# Substitution by substitution: a minibinder for a bacterial dehydratase

The target is a putative pterin-4-alpha-carbinolamine dehydratase from bacteria, and the binder is a helical protein of 94 residues.

Target sequence: MTRRRLLDEHEIDELVEAHPRWRREGDRLVAVFDFADFTAAFAWMTAVALISERLDHHPDWSNSWNHVEVRLSTHSAGGVTDLDRAWVDAVEALELTPRT

Starting binder: SRIERDFKEFRDFLEDFFGKNGQKQAGQMALGMLKALRVLARQEDEEFVLEAAAILKRAFRDFFKALAGQLKGPEEAIRKADEFFDNLARDLRQ

Predicted complex (target, then binder):
């Protein structure tokens, strides 16, 4: 079983700097994604769901038409871990670009 | 290539099928799922793409079944989806 390592504040700062859509809120990473329409949002959510299954790590999220809000943490570790970073890196590498 | 042709043919089928059924939002969801798989197939390794395809094959089948009362010809749509996913899995393994 792979241990989940909490990121220190420097590592979180680097992650947010590399991915400006994301910010730290308490023990969680948060991002908002806006797409051109529902088809684009759902395509993105589908790809993200498939990545989440591969990593066995799933966000809390909500969707309203073209808008997706994502909240991510490793609850068992009490914060943001290297698994959360891996998830963000994989999702941000998708060639399914939000409008913003 | 055969994979690119298969994606195009299934996309064209989905557009026509949902258009004729007057199911715009359901069509957008189906096209979104297909687009997601195409993106993953271009950038991810074979093992992940095969796993993703297996998940989506089940999702398409369940999607058409859930909408069956609102669709003309849901069984043909299920057969077309099964054919696409089976062909994709075969061609990815080559």
């Amino acid at each position: 079983m792979t241990r989940r390592r909490l990121l220190d504040e420097h590592e979180i700062d680097e992650l947010v700097e590399a991915h400006p859509r994301w910010r730290r809120e308490g023990d969680r990473l948060v991002a908002v994604f806006d797409f051109a329409d529902f088809t684009a949002a759902f395509a993105w959510m589908t790809a993200v769901a498939l990545i989440s299954e591969r990593l066995d790590h799933h966000p809390d999220w909500s969707n309203s038409w073209n808008h997706v809000e994502v909240r991510l943490s490793t609850h068992s570790a009490g914060g943001v871990t290297d698994l959360d970073r891996a998830w963000v890196d994989a999702v941000e590498a998708l060639e399914l670009t939000p409008r913003t | 290539s055969r994979i690119e042709r298969d994606f195009k043919e299934f996309r064209d089928f989905l557009e026509d099928f949902f258009g004729k059924n007057g199911q715009k939002q359901a069509g957008q969801m189906a096209l979104g799922m297909l687009k997601a798989l195409r993106v993953l197939a271009r950038q991810e390794d074979e093992e992940f793409v095969l796993e993703a395809a297996a998940i989506l094959k089940r999702a398409f089948r369940d999607f058409f079944k859930a909408l069956a009362g609102q669709l003309k010809g849901p069984e043909e749509a299920i057969r077309k989806a099964d054919e696409f996913f089976d062909n994709l899995a075969r061609d990815l393994r080559q």

The site is a largely hydrophobic helical surface running from target F38 to R54, together with a nearby loop carrying E95 and L96. The binder meets it mainly through its second and third helices.

All structures and outcomes here are computed, with binding changes reflecting how a prediction model rates each interface. Each step modifies the reference, meaning the best design so far, and is compared with it.

## Step 1: K35R and E51R

Binder K35 rests against target A43 and L96, while binder E51 has no steady contact. The pair leaves a much weaker predicted binder, and the starting design remains the reference. The model cannot place the variant confidently, so neither arginine can be singled out.

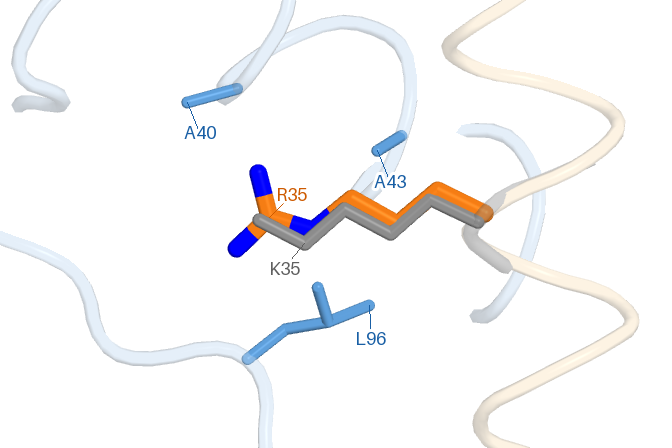
K35R beside target A40, A43 and L96, with the old side chain in gray, the new one in orange and target residues in blue. Dashes in these pictures mark polar contacts in a single prediction; the text goes by what most predictions agree on, which may be fewer bonds.

## Step 2: D12E

Binder D12, in the first helix, makes no lasting target contact. Benchmarked against the reference, D12E ranks about equally for predicted binding and is not kept. The glutamate also stays clear of the target and preserves the charge.

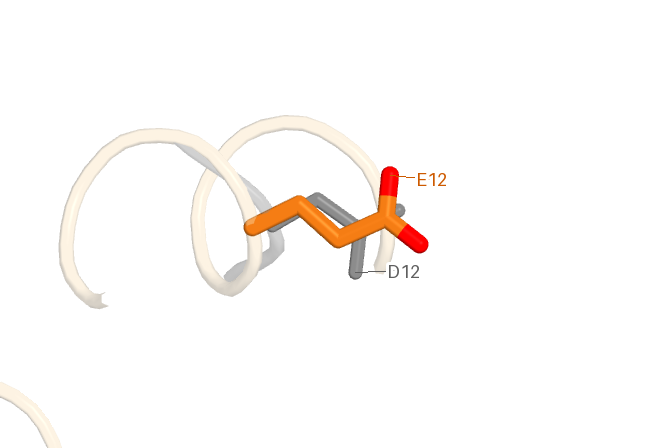
D12E, with no target residue close enough to draw.

## Step 3: Q43G

Binder Q43, late in the second helix, hydrogen-bonds to the backbone of target E95. Per the model, Q43G probably impairs recognition, so it is dropped. No reliable pose emerges. Glycine has no side chain to reach the loop, which likely costs an anchor.

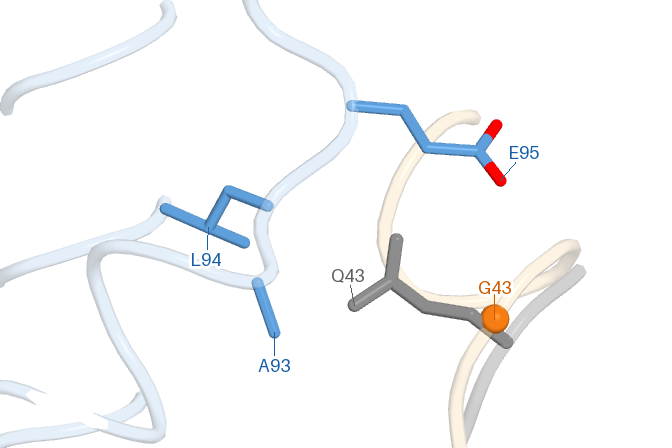
Q43G near target A93, L94 and E95.

## Step 4: M33R and A81S

Binder M33 lies against target F42 and T46; A81, in the fourth helix, has no steady contact. The variant's affinity is estimated to be far higher, and it becomes the reference.

R33 keeps both contacts, while S81 makes none. Binder Q28 now also reaches target F38, and binder L40 reaches target A47. Arginine's long stem can pack much as methionine does, and the binder may sit more snugly, but the credit belongs to the pair.

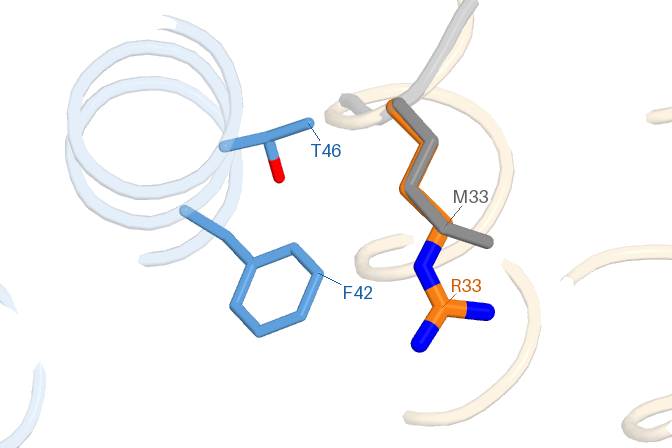
M33R against target F42 and T46.

## Step 5: Q28V and F48R

Binder Q28 touches target F38 and T39, and binder F48, in the third helix, covers target L50, I51 and R54. Predicted affinity falls far below the reference's, and both substitutions are discarded.

The pose becomes uncertain. Trading a ring on hydrophobic residues for a positive charge near target R54 is a plausible cause, though Q28V may contribute.

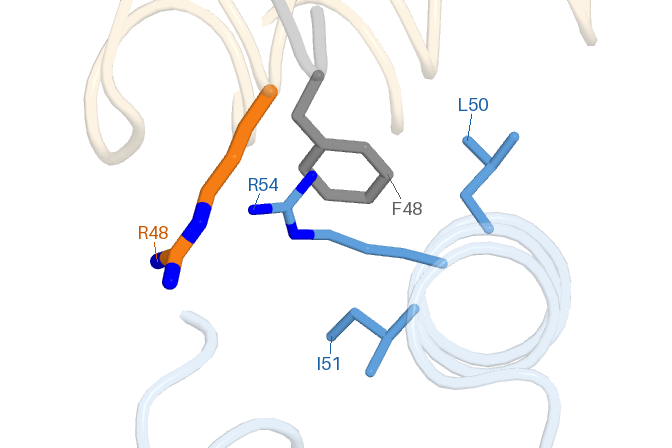
F48R beside target L50, I51 and R54.

## Step 6: M29I and E47S

Binder M29 spans target F38 and F42; binder E47 has no regular partner. These substitutions leave a much weaker binder in the prediction, and the reference stands.

I29 touches only F42, binder Q28 also loses F38, and S47 makes no steady contact. The shorter, branched isoleucine may lack the reach for both rings, although its effect is not isolated.

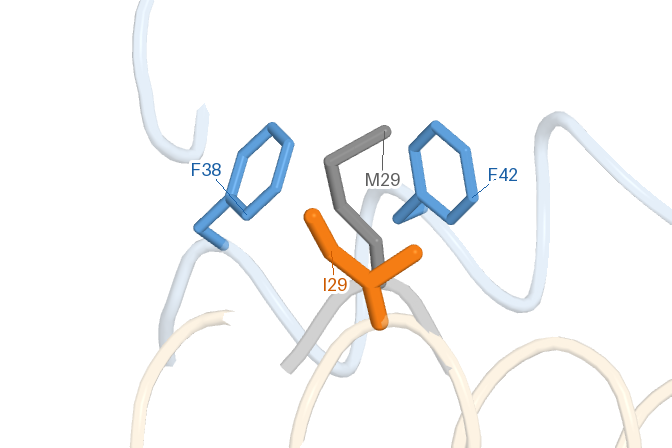
M29I beside target F38 and F42.

## Step 7: L40W

Binder L40 nestles against target A47 and L50. Against the reference, L40W ranks far lower for predicted binding and is set aside. The model finds no convincing placement, suggesting that tryptophan is too bulky for the space leucine fills.

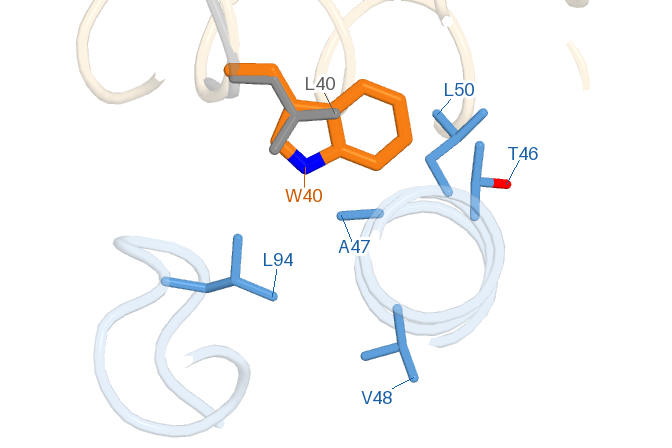
L40W laid onto the earlier design's pose, near target T46, A47, V48, L50 and L94.

## Step 8: Q28N and A36E

Binder Q28 contacts target F38 and T39, while binder A36 sits against target A43, T46 and A47. Per the model, the pair probably impairs recognition severely, so neither is kept.

There is no trustworthy pose to inspect. Glutamate would force bulk and charge into a close, uncharged contact, though shortening Q28 could matter too.

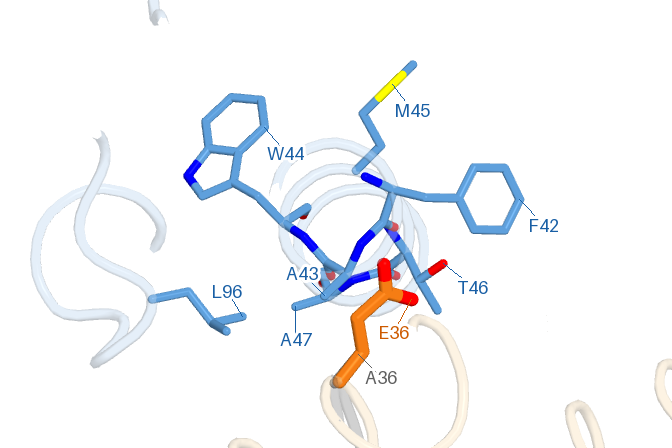
A36E laid onto the earlier design's pose, among target residues including A43, T46 and A47.

## Step 9: A36Y

This time binder A36, with its contacts to target A43, T46 and A47, changes alone. The variant's affinity is estimated to be far lower, and alanine stays. Again the binder has no dependable pose. Tyrosine is uncharged, so size alone seems enough to disrupt this contact.

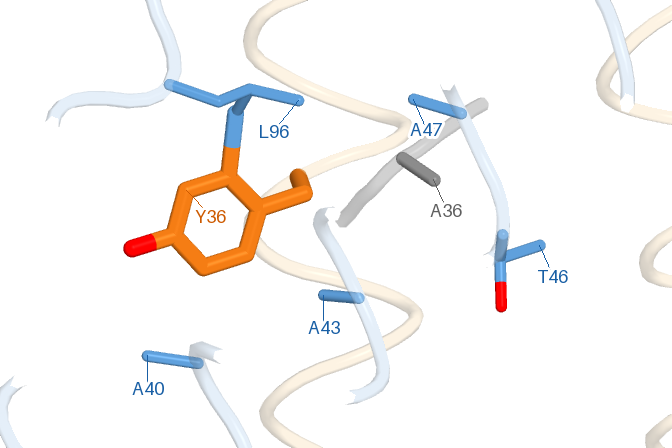
A36Y near target A40, A43, T46, A47 and L96.

## Step 10: E44Q

Binder E44, in the loop between the second and third helices, has no steady target contact. For E44Q, predicted affinity comes out higher, making it the new reference.

Q44 has no steady contact either, but neighboring Q43 now also packs against target E95. Removing a negative charge may ease the approach to that acidic residue, an indirect effect at most.

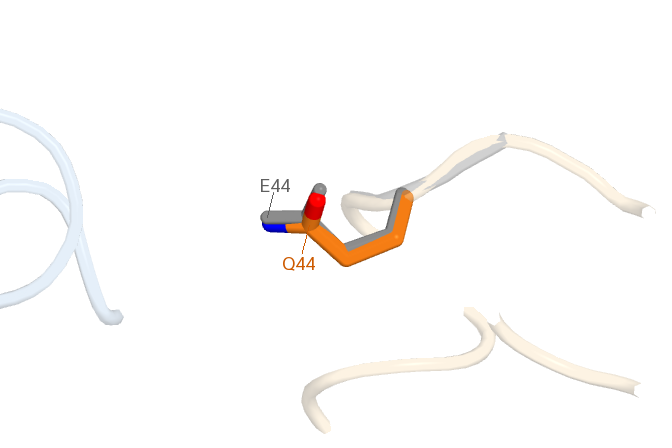
E44Q, with no target residue within drawing range.

## Step 11: E47D and E51K

Binder E47 and E51 both just graze target R54. The substitutions leave a far weaker predicted binder and are not carried forward.

Neither new residue holds a contact, although binder Q44 gains a hydrogen bond to R54. Shortening one acid and reversing the other's charge may make the surroundings less welcoming to the arginine.

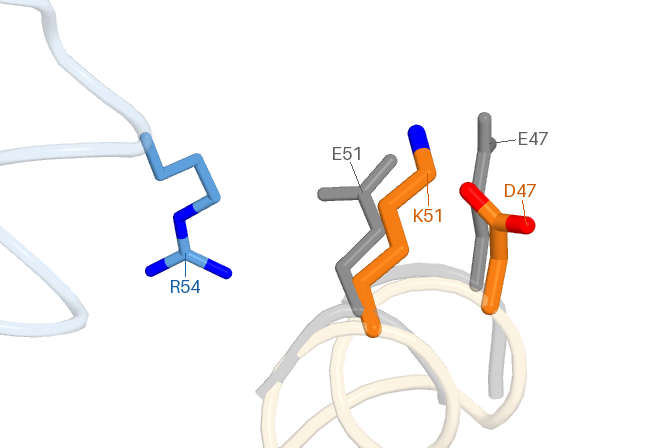
E47D and E51K near target R54.

## Step 12: Q28L and R33N

Binder Q28 leans on target F38 and T39, and binder R33 on target F42. Benchmarked against the reference, this variant ranks far lower for predicted binding and is dropped.

Its placement is unresolved. Asparagine lacks the long stem shared by methionine and arginine, so it may miss F42, but Q28L could also be responsible.

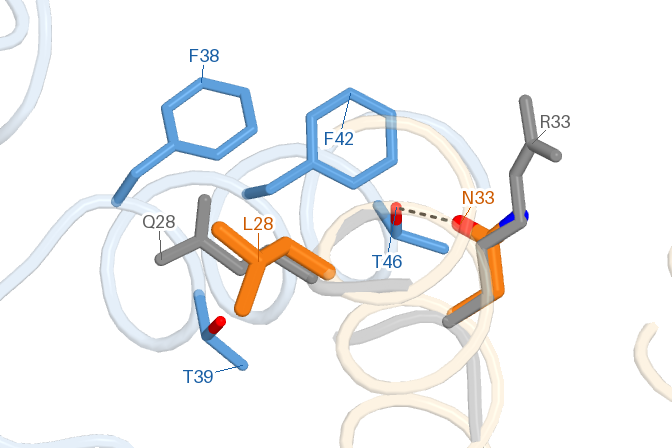
R33N and Q28L beside target F38, T39, F42 and T46.

## Step 13: A36G

Here binder A36 loses the methyl group that meets target A43, T46 and A47. Per the model, A36G probably harms recognition greatly, and the reference is unchanged.

G36 only brushes target A43, A47 and L96, and binder Q28 loses target T39. New contacts, including a salt bridge from binder E51 to target R54, do not compensate. Alanine probably fills a small space exactly, and it also favors a helix more than glycine does.

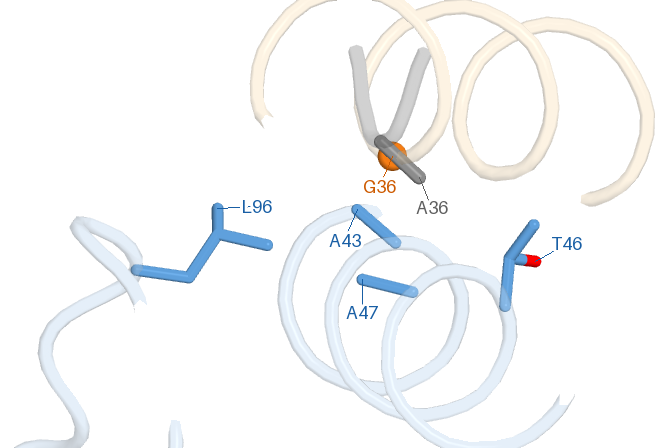
A36G near target A43, T46, A47 and L96.

## Step 14: P74A

Binder P74, in the fourth helix, has no steady contact with the target. The P74A variant's affinity is estimated to be close to the reference's, and it is not adopted. Alanine makes no contact either, consistent with a position outside the interface.

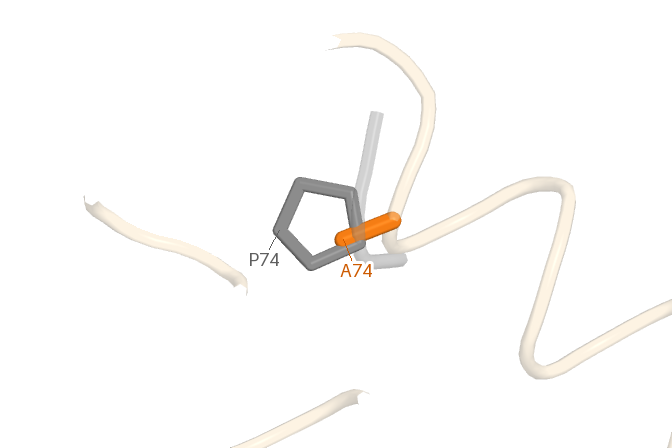
P74A, with no target residue near enough to show.

## Step 15: A52G

Binder A52, in the third helix, presses on target L50. With A52G, predicted affinity is far lower, so alanine is retained. Glycine scarcely reaches L50, though binder L56 picks up target T46. The missing methyl likely leaves a packing gap and may loosen the helix.

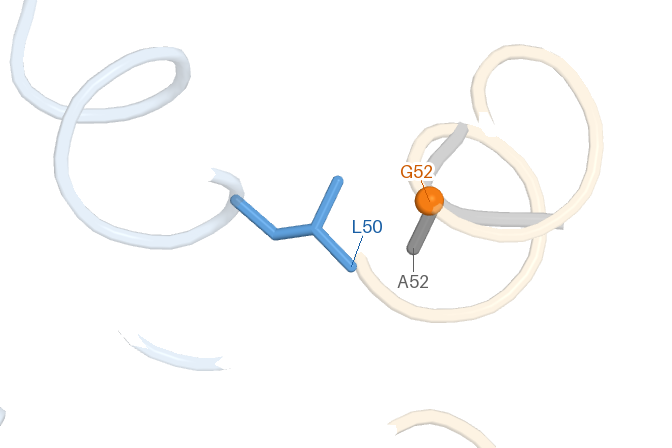
A52G beside target L50.

## Step 16: K35Y and F63H

Binder K35 touches target A43 and L96, while F63, in the third helix, has no steady contact. Together the substitutions leave a stronger predicted binder, which becomes the reference.

Y35 packs against target T39, which binder Q28 gives up, and H63 makes no steady contact. The ring may cover T39 better, but this exchange does not clearly explain the gain, and neither substitution is tested alone.

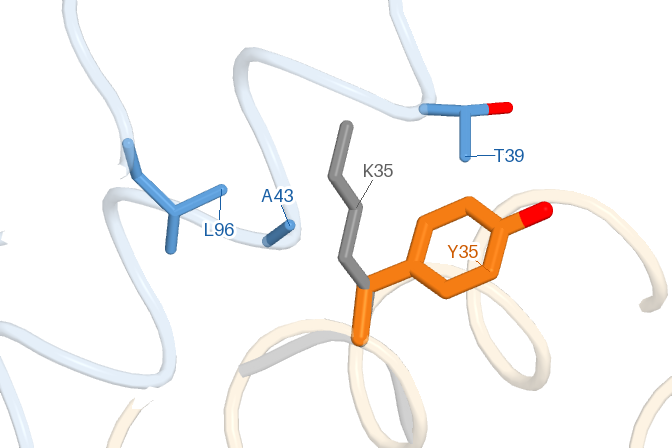
K35Y near target T39, A43 and L96.

## Step 17: M29K

Binder M29 still bridges target F38 and F42. Compared with the reference, M29K ranks about equally for predicted binding, and methionine stays. Lysine keeps both contacts, suggesting that a long, flexible chain serves here even with a charged tip.

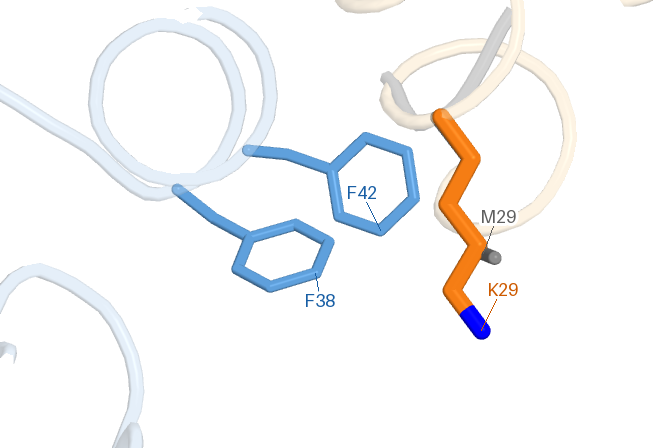
M29K against target F38 and F42.

## Step 18: M29I and A41V

Binder M29 touches target F38 and F42, whereas nearby binder A41 has no steady contact. Per the model, this pair probably impairs recognition, and it is not kept.

I29 again misses F38, and V41 gains no partner. Binder R33 loses target F42, and binder L40 loses target A47. The repeat casts suspicion on isoleucine's reach, though both tests include a second substitution.

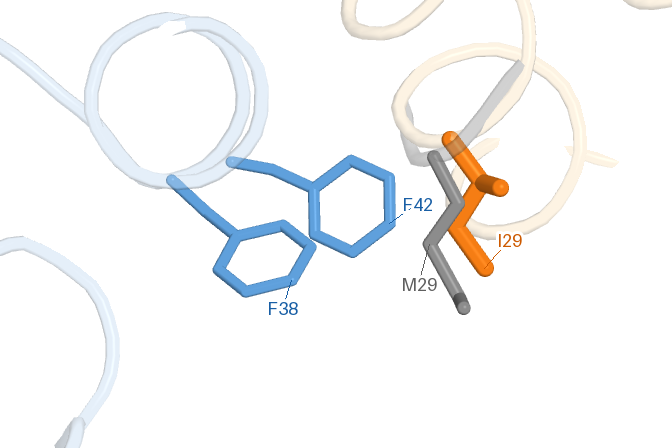
M29I next to target F38 and F42.

## Step 19: Q43N

Binder Q43 now hydrogen-bonds to the backbone of target A93 and E95 and packs against L94 and E95. The Q43N variant's affinity is estimated to be lower, so glutamine remains. Asparagine makes no steady contact: it has the same amide but, one carbon shorter, apparently cannot reach the loop.

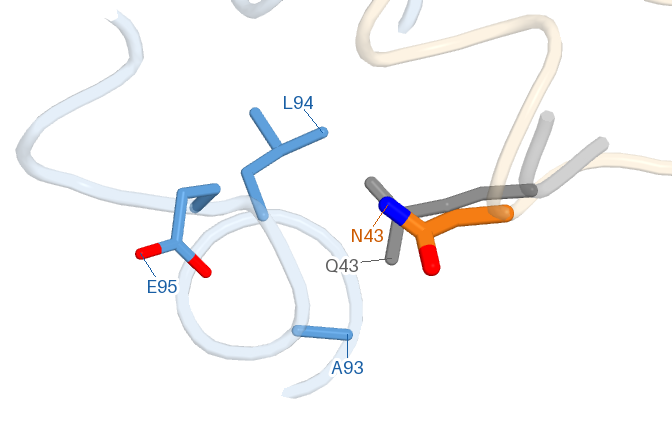
Q43N near target A93, L94 and E95.

## The final design

The best design comes from step 16 and carries M33R, K35Y, E44Q, F63H and A81S. It ranks far above the start for predicted binding, with a confidently modelled interface.

Final binder: SRIERDFKEFRDFLEDFFGKNGQKQAGQMALGRLYALRVLARQQDEEFVLEAAAILKRAFRDHFKALAGQLKGPEEAIRKSDEFFDNLARDLRQ

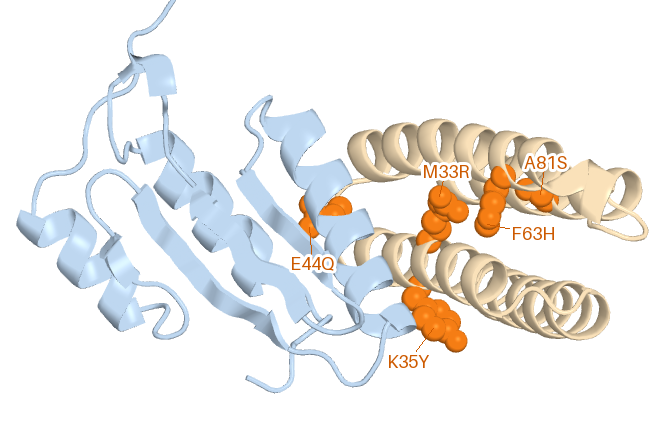
The final complex, with the target in pale blue, the binder in pale orange and side chains that differ from the start as orange spheres.

## What this target wants

The predictions favor a close hydrophobic fit along the target helix. Binder position 36 wants alanine against target A43, T46 and A47, with both larger and smaller residues faring badly. Around target L50, the favored design keeps binder L40, F48, A52, I55 and L56, though the last two are untested.

At target F38 and F42, the predictions favor long, flexible side chains: methionine or lysine at binder position 29, and arginine at 33 in combination with S81. Binder Q28 adds contact with F38 and is never varied alone. Binder Y35, introduced with H63, covers target T39.

At the target loop, the model prefers binder Q43, long enough to hydrogen-bond to the backbone, and neutral Q44 over glutamate. Binder V39 also packs there but is untested.

The predictions argue against glycine at binder positions 36, 43 and 52, bulky rings at 36 and 40, and a shortened side chain at 43. On the less certain evidence of paired substitutions, they also discourage isoleucine at 29 and positive charge at 48 or 51, near target R54.